# Mutating a minibinder against a DUF3168 domain-containing protein

Target, a DUF3168 domain-containing protein from the canis group: MTNITKEIFNSIIKLFKSNNNLTNTITDIYDVIPNKVSLPYIYIYISNLKTLNTFNSNMLKIQLSCKIYCYQSNTLYTILNLITDLLVNHKSDIPNFEYEIAPEYSYNTNQHNEIAYALLNFTILAKKTHVNTTTN

Starting binder, 69 residues: SIFDRMSPELQERFREVVEEAKRRGDYREAIDNGVQVISAYIAEQGDDRLFGEDEFSELFNYIREVFSQ

The two are predicted to dock like this:
Amino acid sequence: MTNITKEIFNSIIKLFKSNNNLTNTITDIYDVIPNKVSLPYIYIYISNLKTLNTFNSNMLKIQLSCKIYCYQSNTLYTILNLITDLLVNHKSDIPNFEYEIAPEYSYNTNQHNEIAYALLNFTILAKKTHVNTTTN
Amino acid sequence: SIFDRMSPELQERFREVVEEAKRRGDYREAIDNGVQVISAYIAEQGDDRLFGEDEFSELFNYIREVFSQ
Repeated sequence: MTNITKEIFNSIIKLFKSNNNLTNTITDIYDVIPNKVSLPYIYIYISNLKTLNTFNSNMLKIQLSCKIYCYQSNTLYTILNLITDLLVNHKSDIPNFEYEIAPEYSYNTNQHNEIAYALLNFTILAKKTHVNTTTN
Repeated sequence: SIFDRMSPELQERFREVVEEAKRRGDYREAIDNGVQVISAYIAEQGDDRLFGEDEFSELFNYIREVFSQ
């Protein structure tokens, strides 16, 4: 994981952890699954990374995935709505880099016995800002 | 079987967490810990397209078997 990719990834985790409605609904958000968990939880990871480099710019296309595990389907959809609202309203907070979350996200849900779970995918497009960071 | 594909260490951990939950009579603990083991294994595989449906079926079958003893 490149340095900027790690910073963007951590910024997204920080975004999710900043929302009290989300943190009150889940037990935790993990980037590494610990030895003990309690549902509901979110596991977030980078599922794909593509560089689009030109002579004048460095662009990253970062696909992030969230696997969400819950005991109740209404809790699952509450979590999905909170996450997608956060992603739609998000503003970049990393110095010298500009990133945006692509407006398209996708998820699918499933249920097995008492477990409702989902895989949510979204894409981040990032580029390094030039040395004069106040304009275009 | 997902159980046979796991490392010996992960297989032992899977057995331990379910049987410890049975000893405490805590069915919810068995589910939480079993989901942890399955989720960690799927993450190890790096496959973002798997939801673990077959793996969860094996988990619940095993939990039912252990708790019925």

The site is a face of the target's strands bearing Tyr41, Tyr43, Lys67, Tyr69, Ile115 and Tyr117, bordered by loops that include Pro34 to Leu39 and Tyr71. The binder meets it mainly with helix 2, helix 3 and the loop between them.

All structures and binding effects here are computed, not measured. Each variant is compared with the template, the best design so far.

## 1. R13E + A43Q + F56Y

With R13E + A43Q + F56Y, the modelled interface deteriorates sharply. In the template, binder Arg13 hydrogen-bonds to the backbone of target Asn35, Ala43 rests against target Tyr43, and Phe56 lies among target Tyr69, His112 and Tyr117. The variant cannot be placed reliably, so the charge reversal and the added polar groups cannot be judged separately.

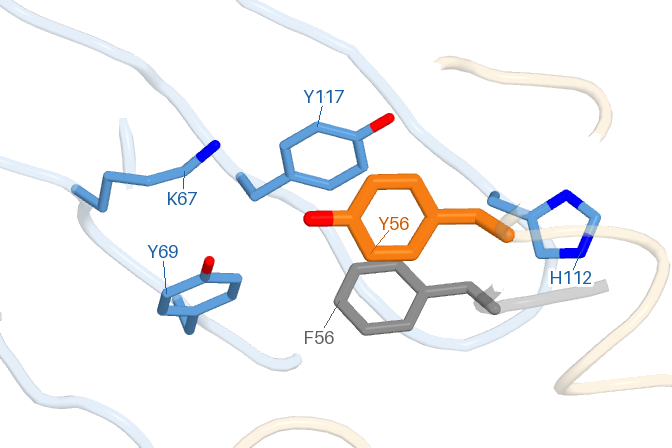
F56Y near target Tyr69, His112 and Tyr117, with the old side chain gray, the new one orange and target residues blue. Each close-up shows one of several predicted models, with close polar atoms joined by dashes; some don't hold up in repeat predictions, and the text doesn't count them.

## 2. E53D

E53D strengthens the modelled interaction and enters the template. The shorter acid in helix 3 still only grazes target Asn110 and Tyr117, and now also Gln111 and His112. Elsewhere, binder Asp48 gains a hydrogen bond to target Tyr45, so the benefit may be indirect.

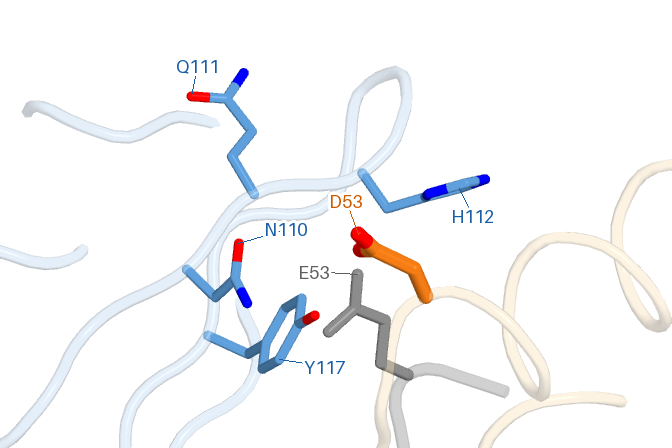
E53D beside target Asn110, Gln111, His112 and Tyr117.

## 3. I31F + V35I + F51L

Predicted binding is much weaker for I31F + V35I + F51L. In helix 2, Ile31 sat against target Tyr71 and Ile115, whereas phenylalanine only skims Tyr71. Binder Ile35 trades target Tyr41 for Ile115, and Leu51 in the loop loosens the contact with target Tyr69. Poorer nonpolar fit at 31 and 51 is a plausible cause.

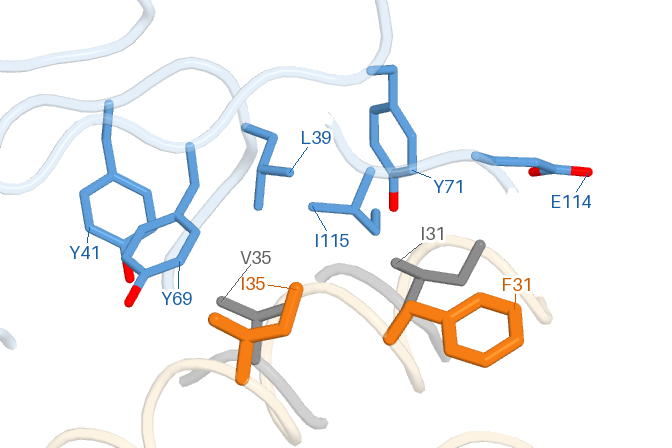
V35I and I31F with target Leu39, Tyr41, Tyr69, Tyr71 and Ile115.

## 4. D32L + F56I + S57H

D32L + F56I + S57H makes the modelled interface far worse, leaving no trustworthy pose. Binder Asp32 had hydrogen-bonded to target Tyr71 and the Leu39 backbone, which a leucine side chain cannot do. Also replaced are Ser57, bonded to target His112, and the Phe56 ring beside it. Any of these could matter.

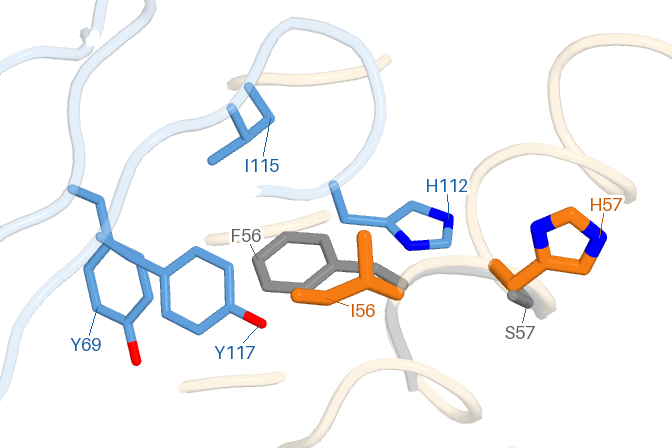
F56I and S57H, laid onto the earlier design's pose, near target Tyr69, His112, Ile115 and Tyr117.

## 5. V35I + F51I + G52T

The modelled interface improves with V35I + F51I + G52T, and all three are carried forward. Binder Ile35 again reaches target Ile115 alongside Leu39 and Tyr69, a nonpolar patch that should suit its extra carbon. Ile51 keeps the contact with target Tyr69, while Thr52 has no lasting partner.

Binder Glu20 gains a salt bridge to target Lys36, although contacts with target Asn35, Tyr41 and Tyr43 lapse. No single mutation can take the credit, but V35I is evidently tolerable despite variant 3.

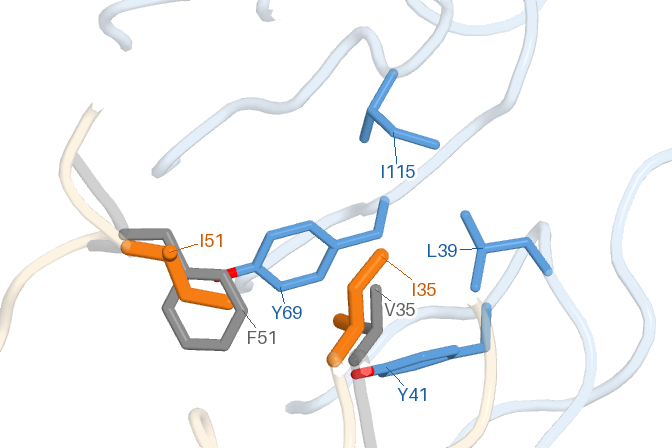
V35I and F51I among target Leu39, Tyr41, Tyr69 and Ile115.

## 6. I51L + F60H

I51L + F60H weakens predicted binding. Leucine still meets target Tyr69, but in helix 3 the smaller, more polar histidine only brushes target His112, Asn113 and Glu114, where Phe60 fitted closely. That points toward position 60, though neither mutation is tested alone.

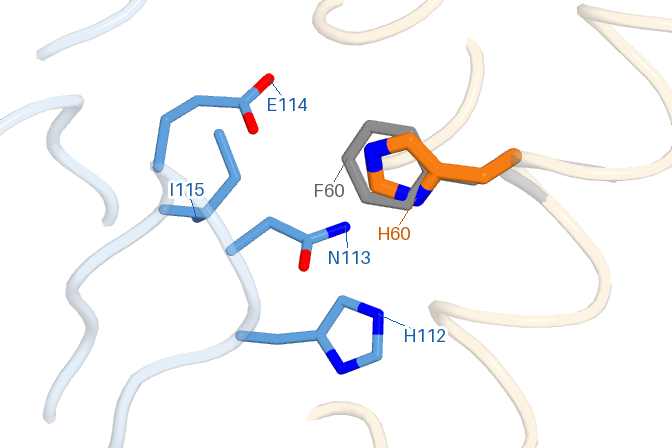
F60H beside target His112, Asn113, Glu114 and Ile115.

## 7. L50G

L50G alone makes the modelled interaction much weaker. From the binder's loop, Leu50 reached target Lys67, Tyr117, Ala118 and Leu119; with glycine, no dependable complex emerges. Removing the side chain probably costs a hydrophobic anchor and may also make the loop too flexible.

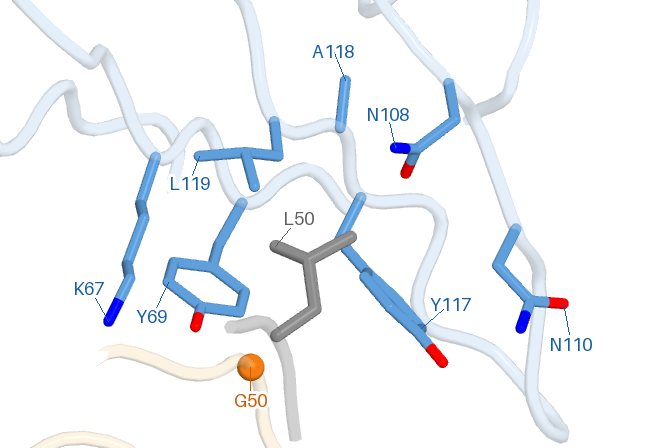
L50G facing target Lys67, Tyr117, Ala118 and Leu119.

## 8. S39E + F56M

Predicted binding is stronger with S39E + F56M, which becomes the template. Ser39 in helix 2 hardly reached the target, but glutamate is long enough to form a salt bridge with target Lys67 and a hydrogen bond with Tyr69. Binder Met56 gives up target Tyr69 while keeping His112, Ile115 and Tyr117.

Binder Asp53 also gains a hydrogen bond to target Asn110. The new charge pair is an attractive explanation, but it is not isolated.

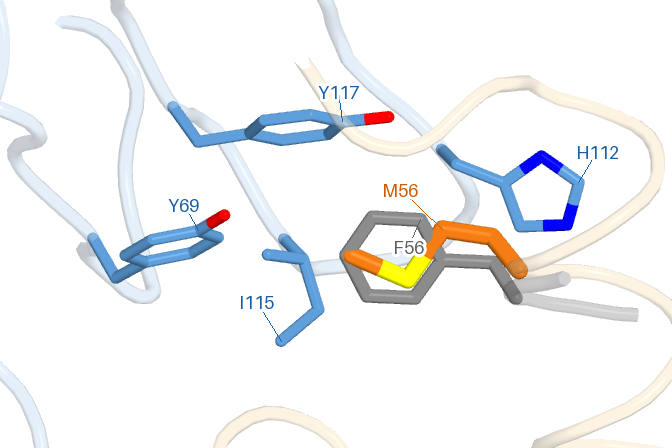
F56M with target Tyr69, His112, Ile115 and Tyr117.

## 9. I31F + L50W

Under I31F + L50W, the modelled interface deteriorates greatly. Binder Phe31 again lacks the contact with target Ile115. Trp50 picks up target Asn110 but leaves Ala118 and Leu119, and neighboring Ile51 loses target Tyr117. Both rings may be too bulky for the spaces the aliphatic side chains filled.

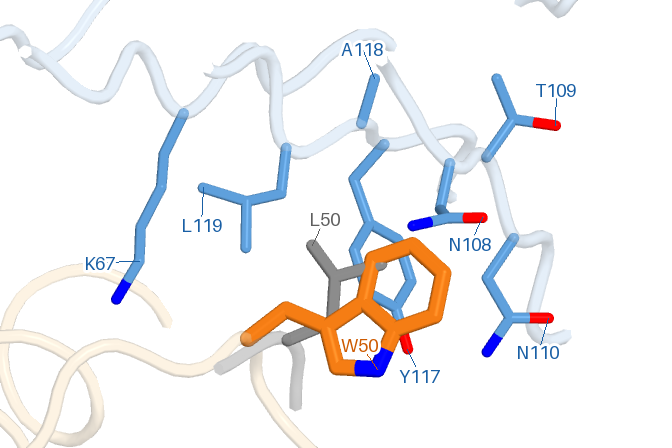
L50W near target Asn108, Asn110, Tyr117, Ala118 and Leu119.

## 10. R28V + D48V + M56L

R28V + D48V + M56L leaves predicted binding far weaker. Binder Arg28 had leaned on target Tyr71, Asp48 had hydrogen-bonded to target Tyr45 and Ser65, and Met56 had touched target His112, Ile115 and Tyr117. Valine cannot reproduce the aspartate's bonds, but without a credible pose the cause stays open.

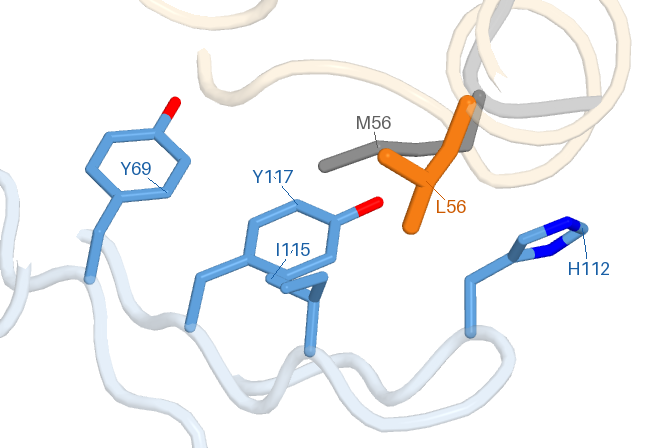
M56L, laid onto the earlier design's pose, beside target Tyr69, His112, Ile115 and Tyr117.

## 11. R28E

The modelled interaction gets weaker with R28E. In helix 2, glutamate still lies against target Tyr71, and its backbone adds a hydrogen bond there. Binder Arg13 bonds to target Asn35, while Phe60 loses target His112. These contacts do not clearly explain the decline; arginine's positive charge may suit the aromatic ring better.

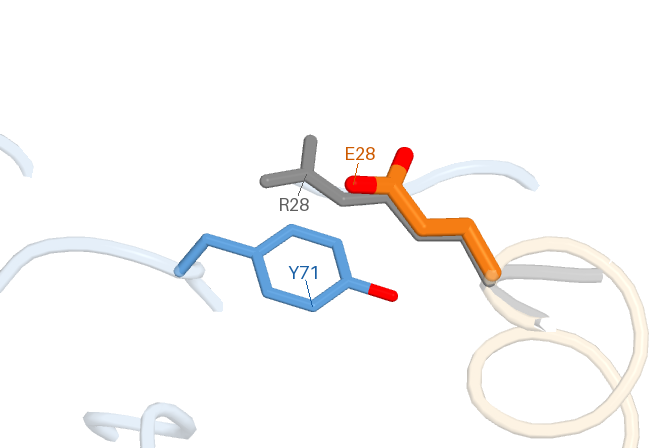
R28E next to target Tyr71.

## 12. R13Q

R13Q leaves predicted binding about the same, and the template stays. In helix 1, arginine only skirted target Pro34 and Asn35, and glutamine skirts Asn35. The positive charge at this peripheral position appears dispensable here.

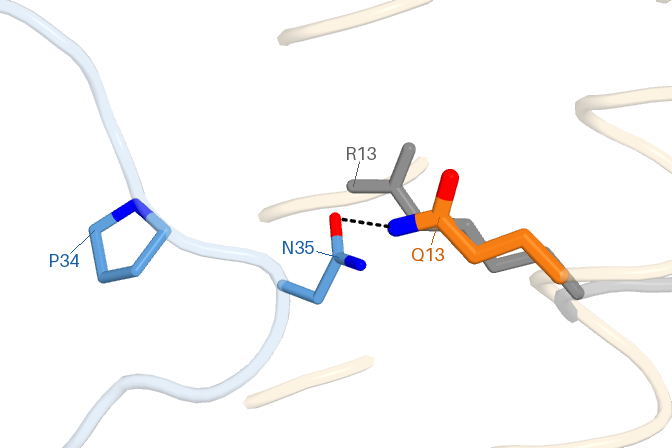
R13Q near target Pro34 and Asn35.

## 13. D53S + M56A

The modelled interaction is essentially unchanged by D53S + M56A, which is not kept. Binder Ser53 preserves the hydrogen bond to target Asn110, while Ala56 retains His112 but loses Ile115 and Tyr117. Contacts of binder Ile31, Asp32 and Asp48 also thin out. Bulk at 56 seems less important than its contacts suggest, unless the serine compensates.

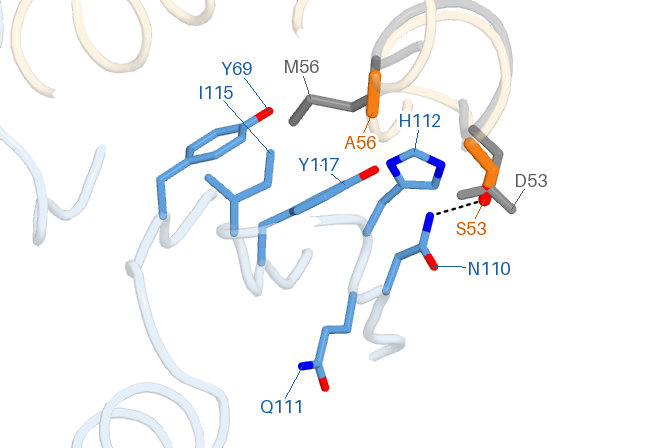
M56A and D53S with target Asn110, His112, Ile115 and Tyr117.

## 14. A40M + A43I

With A40M + A43I the modelled interface improves, and both join the template. Neither alanine in helix 2 had a persistent contact. Ile43 now lies against the target's Tyr43 ring, and Met40 lightly touches target Ile33, which binder Glu39 also reaches. Covering more nonpolar surface probably helps, though each mutation's share is unknown.

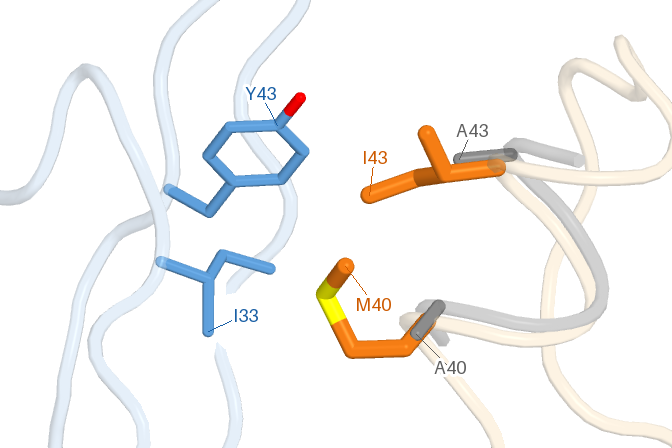
A43I and A40M facing target Ile33 and Tyr43.

## 15. L50F

L50F weakens the modelled interaction. Phenylalanine keeps the leucine's partners, target Asn108, Tyr117, Ala118 and Leu119, and adds Asn110. However, binder Ile51 loses its close fit against target Tyr117, as it did beside Trp50. A ring at 50 may therefore displace its neighbor.

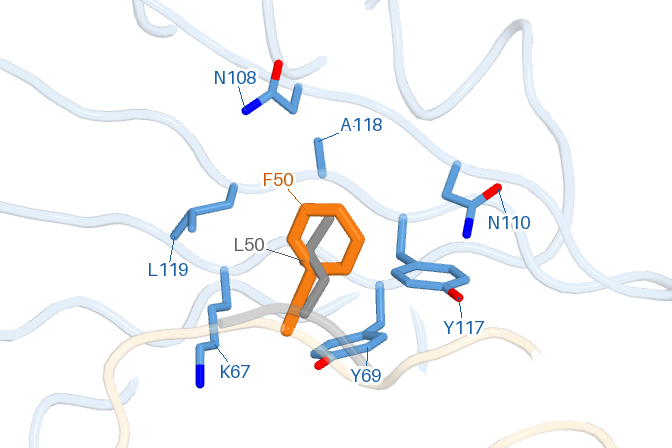
L50F among target Asn108, Asn110, Tyr117, Ala118 and Leu119.

## 16. I51T

I51T makes no appreciable difference to predicted binding, so isoleucine stays. Threonine, branched in the same way, keeps the side-chain contact and backbone hydrogen bond with target Tyr117. Its hydroxyl can bond to target Tyr69, and that new bond seems to offset the nonpolar contact it replaces.

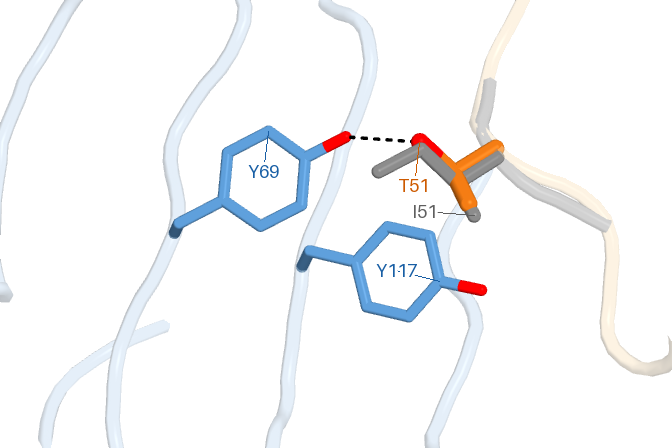
I51T with target Tyr69 and Tyr117.

## 17. D32N + E39N + I51T

For D32N + E39N + I51T, predicted binding is much weaker. Binder Asn32 still bonds to target Tyr71 but loses the Leu39 backbone bond and contact with Val37 and Ser38. Asn39 hydrogen-bonds to target Lys67 and Tyr69 but cannot form a salt bridge. Thr51 retains only its backbone bond to target Tyr117. Since I51T alone was neutral, losing one or both acids is the likelier cause.

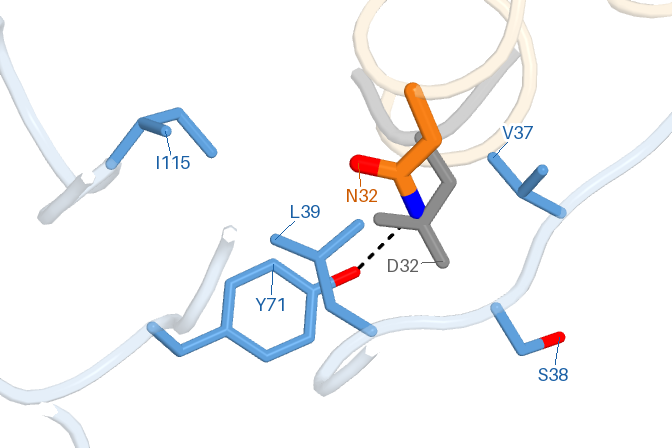
D32N beside target Val37, Ser38, Leu39 and Tyr71.

## The resulting design

The best design is variant 14, which carries V35I + S39E + A40M + A43I + F51I + G52T + E53D + F56M. Its predicted binding is far stronger than the starting binder's, and its interface is modelled with confidence.

Final sequence: SIFDRMSPELQERFREVVEEAKRRGDYREAIDNGIQVIEMYIIEQGDDRLITDDEMSELFNYIREVFSQ

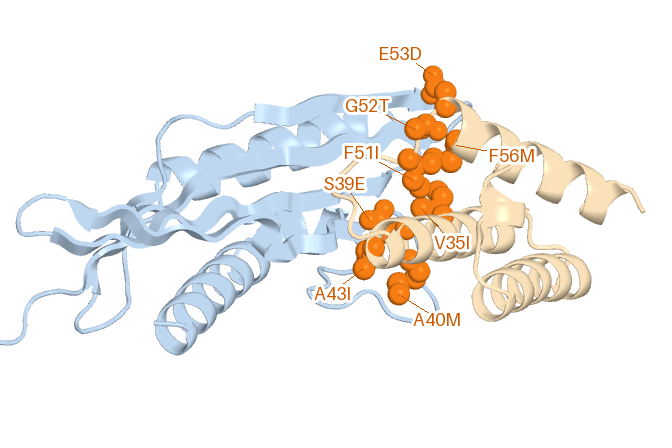
The final complex, with the target pale blue, the binder pale orange and side chains that differ from the start as orange spheres.

## What this target wants from a binder

The predictions favor aliphatic side chains against the target's tyrosine-rich face. The clearest case is leucine at binder position 50, by target Tyr117, Ala118 and Leu119, where glycine and phenylalanine each fare worse. Grouped mutations also support isoleucine at 31 and 35 around target Ile115 and at 43 against target Tyr43, with phenylalanine at 60 by target His112 to Ile115. Position 51 accepts isoleucine or threonine.

Among polar positions, the models favor binder Asp32 for target Tyr71 and the Leu39 backbone, Glu39 for target Lys67 and Tyr69, and arginine over glutamate at 28. Binder Asp48 supplies a hydrogen bond to target Tyr45, and aspartate beats glutamate at 53. Positions 13, 53 and 56 allow some latitude.

The predictions argue against removing or enlarging the side chain at 50 and, less conclusively, against phenylalanine at 31, histidine at 60 and neutralizing the acids at 32 and 39.